User: The target is a DinB family protein from Flavobacterium: MHTLASQLIAEITAFERQFHEGHISGFEVKSGESIWSKKEILGHLIDSARYNLERFTEIQYAENPYTVRQYNQDKQVKANQYQQRESSELLLLWSALNRQIAFIMQCQTTETLALPLLLPDGTTSDLRFLMTDYIHHIQHHLIEIRK

The starting minibinder is: GKKIATVKDVIRVQKFAEEGEYGDEFAYNRAVRIIKYVKDILEENLEKVSKEELEELLKYVEANYKYYEDAPEDFPDVLEKLEKLRERLKKLLQ

Structure prediction before any mutation:
């Protein structure tokens, strides 16, 4: 689906510009130990990109239906120590992972987008819906960062 | 699988997300599914739904609306559908 890839590239490009122009206020502000900073939210999006890049590639050779891999978001962010990393390095990593995801999205056909998968709640879905969900998840969190 | 969701299916989908450790990862898939399930229930099985069940459906529609409400420009179709269901449920509970 070329439309999904175009949406993702647009999100990457817009955020990179806003970040480089200094338009994101309080990016590193940590309000409490149990509350993600905007920087840690970007870190969560890096974790999401890592897991979804694997999901989007594994489904193409896994036995049907593909079982979606799960991860613990809070434990991943804590273990990766994003608050202590250079912000520009996090942006580069996030951007690179998502550009690869966008390329994989461009490579999909009608047949591969219909590949079935099993969500953790036991319901069935397909690759098209998983990729759509991924973009909506990014959009939601980027809005939080931009506030 | 089944064509028509029940109130129990809506509860299962929403509670799984709220009780799981992976947060909001599948929020769009969930919202689309809940919209479909609630719409189908209200159109095809309303007579079998108690007042307490209608209150639960409203709670879950509102929870999904709240998840997206800060981003109306990015999710207009989801929000529009959730708002319509919210209004229908509120009317039924009057």
């Amino acid at each position: 689906m070329h439309t999904l890839a175009s949406q993702l590239i647009a999100e990457i490009t817009a955020f990179e510009r806003q970040f480089h122009e200094g338009h994101i206020s309080g990016f590193e502000v940590k309000s409490g130990e149990s509350i993600w900073s905007k920087k840690e939210i970007l870190g969560h999006l890096i974790d999401s990109a890592r897991y979804n890049l694997e999901r989007f590639t594994e489904i193409q050779y896994a036995e049907n239906p593909y079982t979606v891999r799960q991860y613990n978001q809070d434990k991943q962010v804590k273990a990766n120590q994003y608050q202590q990393r250079e912000s520009s390095e996090l942006l580069l990593l996030w951007s690179a992972l998502n550009r690869q995801i966008a390329f994989i999205m461009q490579c999909q056909t009608t047949e591969t987008l219909a590949l079935p998968l099993l969500l953790p709640d036991g319901t069935t879905s397909d690759l098209r819906f998983l990729m759509t969900d991924y973009i909506h998840h990014i959009q939601h969190h980027l809005i939080e960062i931009r506030k | 699988g089944k064509k028509i969701a029940t109130v129990k299916d809506v509860i299962r989908v929403q509670k799984f997300a709220e009780e799981g450790e992976y947060g909001d990862e599948f929020a769009y898939n969930r919202a689309v599914r809940i919209i479909k399930y609630v719409k189908d229930i209200l159109e095809e099985n309303l007579e079998k739904v108690s007042k307490e069940e209608l209150e639960e459906l409203l709670k879950y529609v509102e929870a999904n609306y709240k998840y997206y409400e800060d981003a109306p420009e990015d999710f207009p179709d989801v929000l529009e559908k959730l708002e319509k269901l919210r209004e229908r449920l509120k009317k039924l509970l009057q």

Where do they meet?

Expert: The binding predictions here, structures and outcomes alike, come from computation rather than measurement. The site includes a helical stretch of the target carrying F129, D133, H136 and H140, the neighboring L119 to S125 segment, and a patch around R55 and Y71. The binder meets it with three helices and two loops. Every change is to the binder, and each mutant is built on and compared with the running best, initially the starting design.

User: After Y28->W + Y37->W + E56->L + D74->E, does binding go down?

Expert: No, it is predicted to go up greatly. In the binder's second helix, W28 keeps tyrosine's packing on target F129, T132, D133 and H136 and adds a hydrogen bond to H136. W37 just reaches target T123, L56 remains out of contact, and E74 rests on target I143 as D74 did. The larger ring at 28 may help, but this mutant cannot apportion credit. All four changes carry forward.

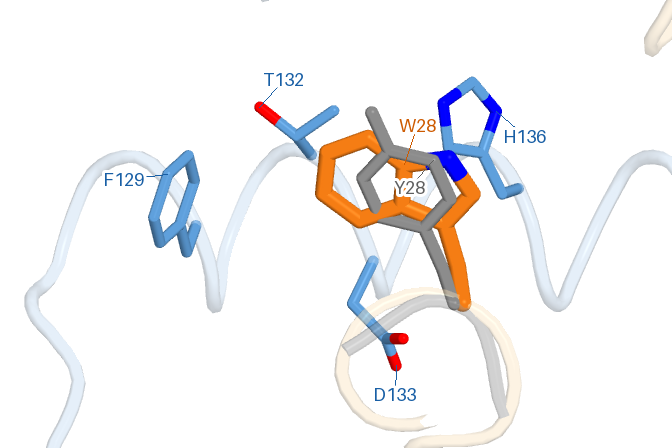
Y28->W beside target F129, T132, D133 and H136, with the old side chain gray, the new one orange and target residues blue. The close-ups each come from a single predicted structure, whose polar contacts are dashed; the text counts only contacts that most of the models share.

User: Tag D77->E as better, worse or a tie.

Expert: A predicted tie. In the fourth helix, neither acid makes steady contact with the target, so an extra methylene with the same charge presumably matters little. D77 stays.

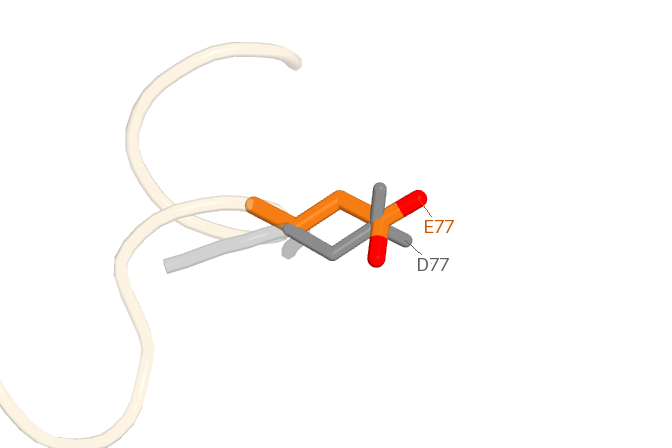
D77->E, with no target residue near enough to draw.

User: Verdict on W37->N?

Expert: Detrimental, by prediction. The small amide loses tryptophan's light touch on target T123, although binder D24 gains hydrogen bonds to target H137 and H141. So faint a contact hardly explains the decline; the ring might also support the binder's second helix. W37 stays.

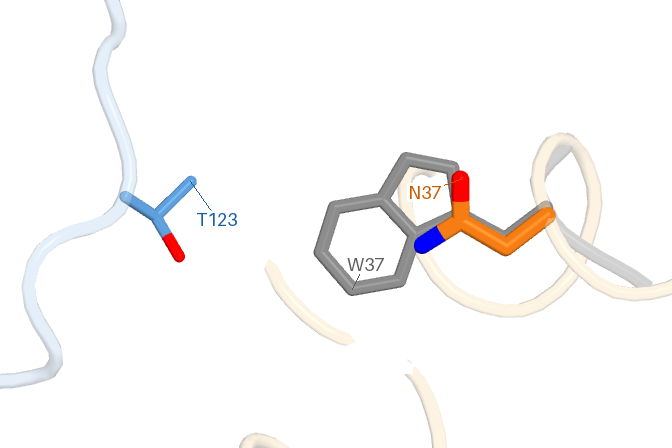
W37->N near target T123.

User: Does Y68->V bind more tightly than the running best?

Expert: No, predicted binding is far weaker. Y68, in the third helix, packs against target H140, whereas the valine mutant has no reliable placement on the target. A short, branched side chain probably cannot replace that broad ring. Y68 is retained.

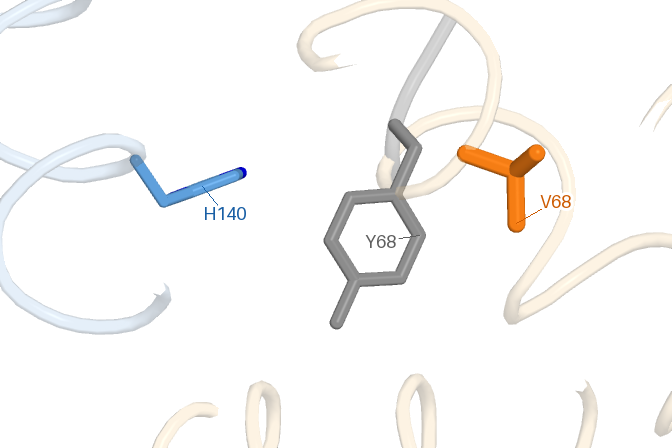
Y68->V beside target H140, with the mutant overlaid on the earlier design's pose.

User: Would Y22->P + E25->D + N29->D + D74's return, E74->D, help or hurt?

Expert: Hurt, and badly, in the prediction. In the loop after the first helix, P22 keeps a backbone hydrogen bond to target Q73 but gives up tyrosine's packing on Q70, Y71 and N72. D25 preserves the salt bridge to target R55 and touches Y71, while D74 still meets target I143.

D29, in the second helix, loses contact with target L119 and hydrogen bonds to S125 and the F129 backbone. It also puts a negative charge beside target D133, which may repel it. Binder Y67 loses a hydrogen bond to target H140 too. No single change can be blamed, and none is kept.

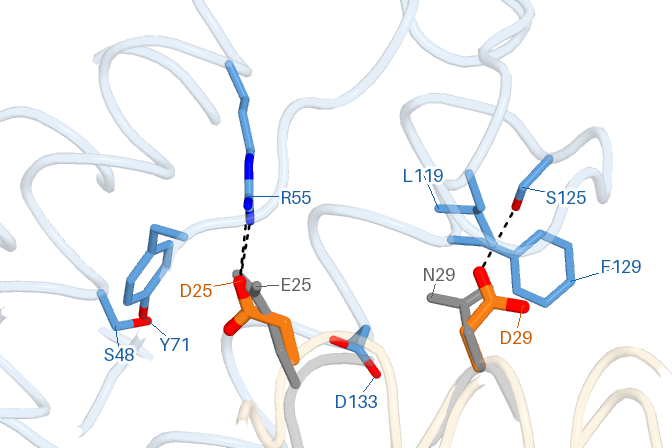
N29->D + E25->D amid target R55, Y71, L119, S125, F129 and D133.

User: Is F26->V an upgrade or a downgrade?

Expert: A large predicted downgrade. F26 extends from the binder's loop into a hydrophobic cluster of target V68, L119, P120 and L130. With valine, no dependable binding arrangement emerges. It is hydrophobic too, but likely too small to fill that space. F26 stays.

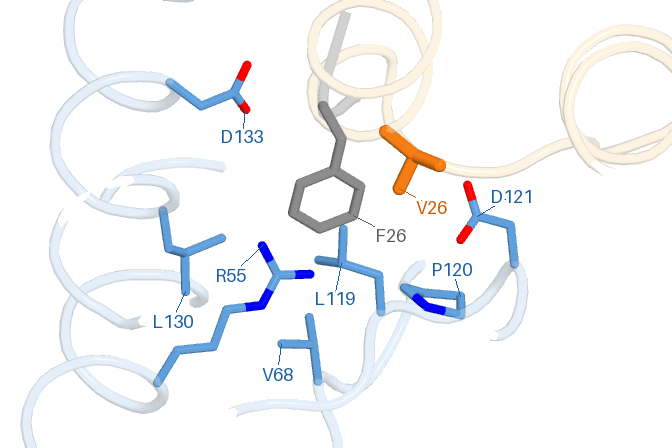
F26->V among target residues including V68, L119, P120 and L130.

User: Does binding drop with V13->R + E25->D + W28->F + Y68->H?

Expert: Yes, it is expected to drop sharply. R13, in the first helix, adds a salt bridge to target D121 and a hydrogen bond to T123. D25 still pairs with target R55 and hydrogen-bonds to Y71. F28 keeps tryptophan's packing partners but loses its hydrogen bond to target H136, and H68 trades packing on target H140 for a hydrogen bond to H136.

Elsewhere, binder D24 gains hydrogen bonds, while F16 and Y22 lose some contacts with target Q70, N72 and Q73. The new polar links apparently do not offset the losses, though the cause is not isolated. The running best stands.

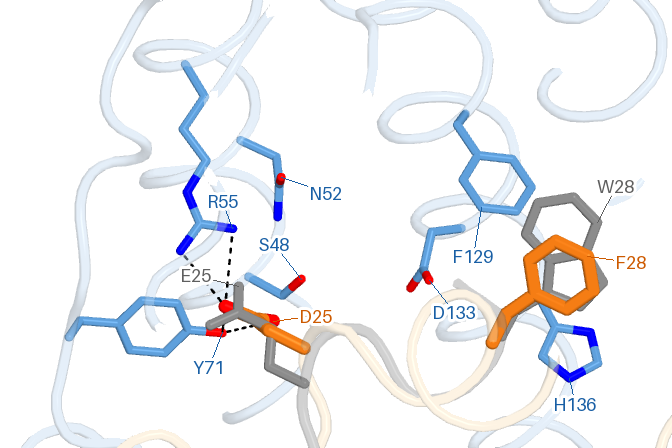
W28->F + E25->D with target R55, Y71, F129, D133 and H136 among their neighbors.

User: Better, worse or a tie for Y67->H?

Expert: Better, as modelled. Like tyrosine, H67 in the third helix packs on target H140 and hydrogen-bonds to it through both backbone and side chain. Binder F26 and N29 actually lose hydrogen bonds to target D133 and S125, respectively. The smaller ring may fit more comfortably, but the contacts do not explain the gain. H67 joins the running best.

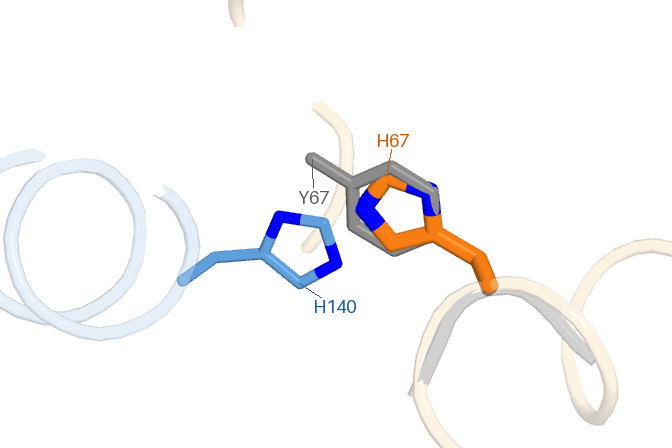
Y67->H against target H140.

User: What is the verdict on F16->W?

Expert: It is predicted to be detrimental. Both rings pack from the first helix onto target P120 and D121. Binder R33 shifts, exchanging a hydrogen bond to the target's T124 backbone for links to D121 and T123. The bulkier indole may disturb the local fit without finding new partners. F16 remains.

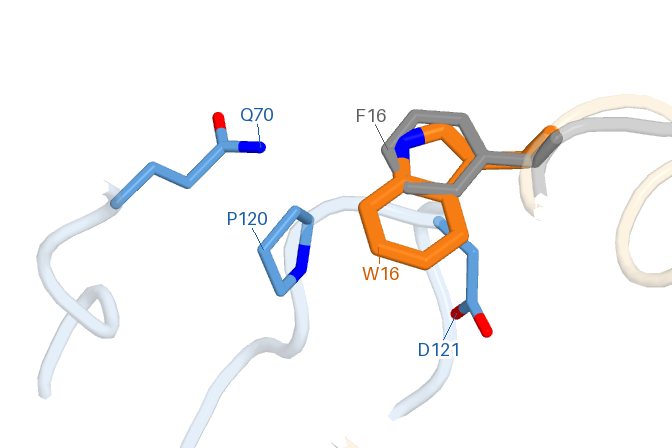
F16->W near target Q70, P120 and D121.

User: Is binding tighter with E25->A than with the running best?

Expert: No, computed binding is much weaker. From its loop, E25 forms a salt bridge with target R55, hydrogen-bonds to N52 and packs on Y71; alanine does none of this. Binder G23 and D24 pick up hydrogen bonds, but W28 loses its packing on target F129. An acid facing R55 seems important, and E25 stays.

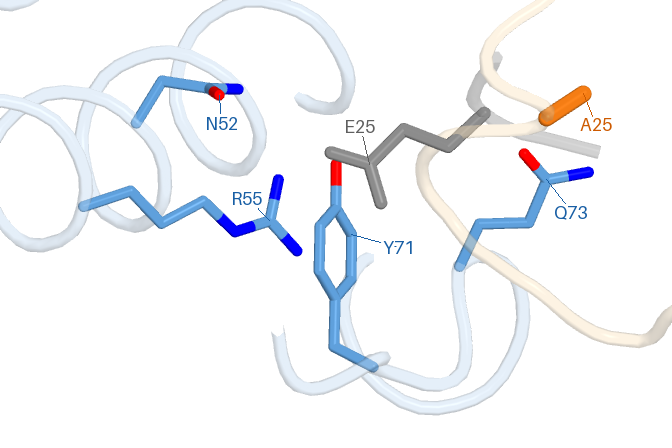
E25->A near target N52, R55, Y71 and Q73.

User: Does V13->R alone help or hurt?

Expert: It is predicted to hurt greatly. Valine only grazes target D121 and T123, yet with arginine the binder finds no convincing pose. Despite the salt bridge in the earlier combination, both R13 mutants fare much worse, suggesting that this long, charged side chain is hard to accommodate. V13 is kept.

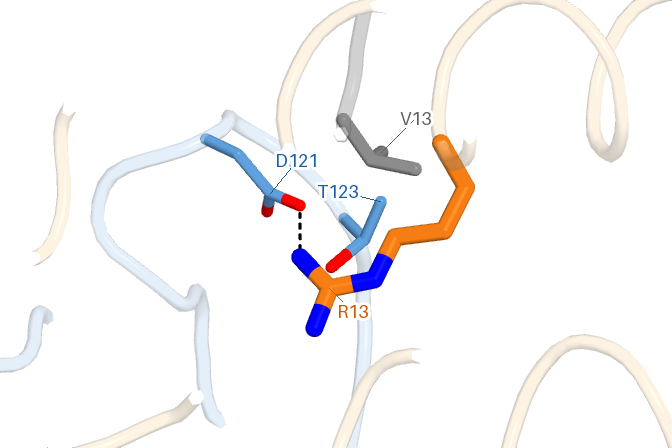
V13->R next to target D121 and T123.

User: Upgrade or downgrade for R12->Y + F16->G + E21->K + R33->H?

Expert: A steep downgrade in the prediction. In the running best, R12 and R33 hydrogen-bond to the target's backbone at D121 and T124, F16 covers target P120 and D121, and the E21 backbone bonds to target N72. The mutant's position is too uncertain to assign contacts. Glycine removes a ring and can loosen a helix, and both arginines are gone, but their separate effects are unknown. Nothing carries forward.

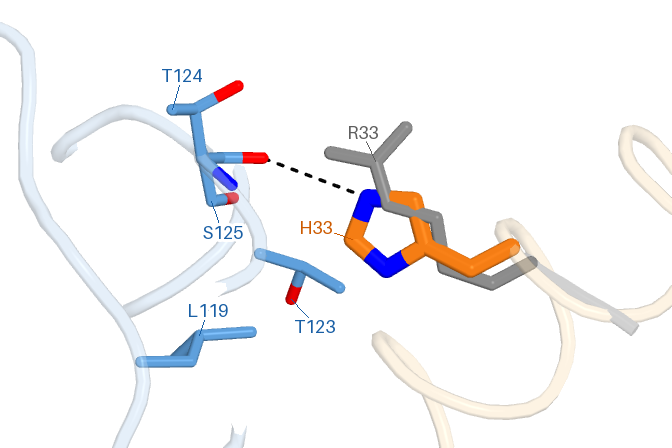
R33->H near target L119, T123, T124 and S125.

User: After N29->H, does binding go down?

Expert: No, predicted binding rises greatly. Histidine keeps asparagine's packing on target L119, F129 and D133 and the backbone hydrogen bond to D133. It gives up the side-chain bond to D133, but packs on and hydrogen-bonds to target S125. Binder F26 also gains packing on target D133. A flat, polar ring plausibly suits this mix of hydrophobic and polar neighbors. H29 carries forward.

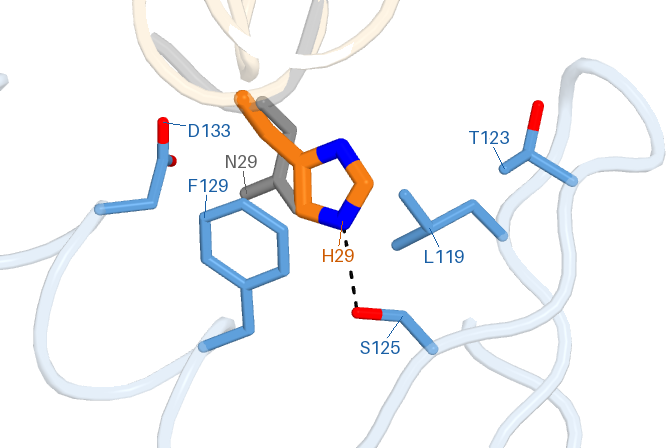
N29->H among target L119, T123, S125, F129 and D133.

User: How would you tag W28->Y: better, worse or a tie?

Expert: Worse, by prediction. Both rings contact target F129, T132, D133 and H136. Binder A71 and F75 gain packing on target I143 and Q139, while W37 loses target T123. This reversal isolates position 28 and favors tryptophan, perhaps because it covers the same partners more fully. W28 stays.

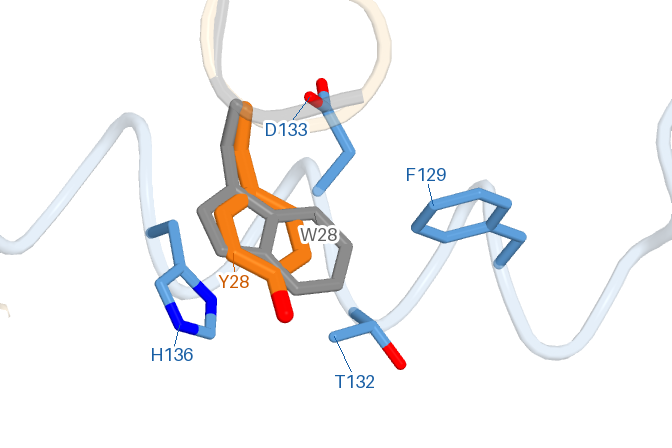
W28->Y against target F129, T132, D133 and H136.

User: And the verdict on Y22->G?

Expert: Detrimental, as computed. Y22 lies along target Q70, Y71 and N72, with a backbone hydrogen bond to Q73; glycine only brushes that stretch. Binder F26 also loses packing on target D133, and H67 a hydrogen bond to target H140. The ring probably both covers the target and steadies the binder's loop. Y22 stays.

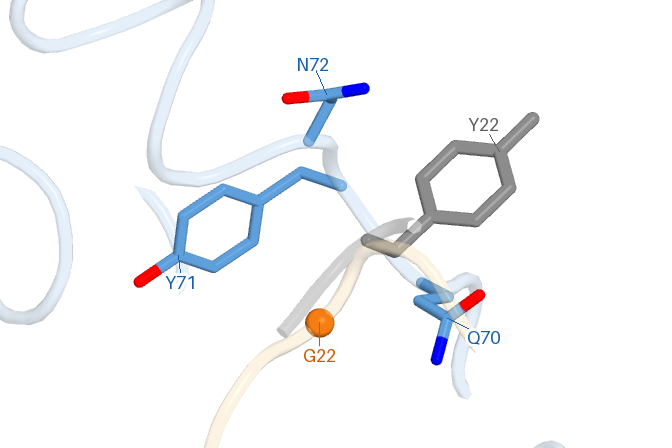
Y22->G beside target Q70, Y71 and N72.

User: Which design is best overall?

Expert: The one carrying Y28->W + N29->H + Y37->W + E56->L + Y67->H + D74->E. It is predicted to bind far better than the start, with a confidently modelled interface.

Its sequence is: GKKIATVKDVIRVQKFAEEGEYGDEFAWHRAVRIIKWVKDILEENLEKVSKEELELLLKYVEANYKHYEDAPEEFPDVLEKLEKLRERLKKLLQ

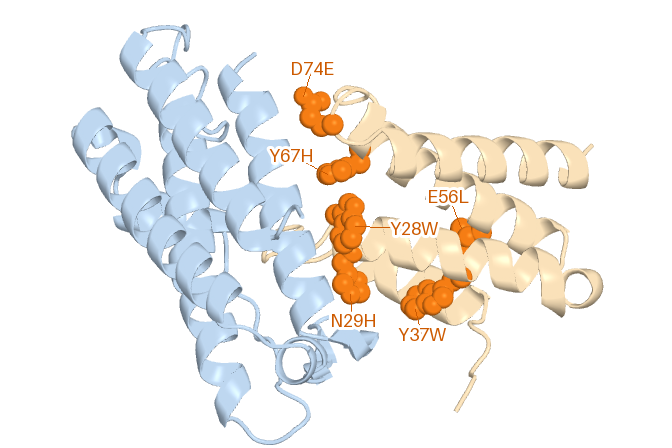
The final complex, with the target pale blue, the binder pale orange and side chains that differ from the start as orange spheres.

User: What does this target want from a binder?

Expert: The predictions favor rings around a charged anchor. Binder F26 fills the target's V68, L119, P120 and L130 cluster, W28 covers target F129 through H136, and H29 combines packing with a hydrogen bond to target S125. The anchor is binder E25, facing target R55. Around these, the predictions favor binder F16 on target P120, Y22 along target Q70 to N72, H67 and Y68 at target H140, and W37 near target T123. The individual value of binder L56 and E74 remains unknown.

They disfavor stripping the rings from binder positions 22, 26, 37 or 68, removing the acid at 25, or placing arginine at 13. Bigger is not always better: phenylalanine beats tryptophan at 16, and histidine beats tyrosine at 67.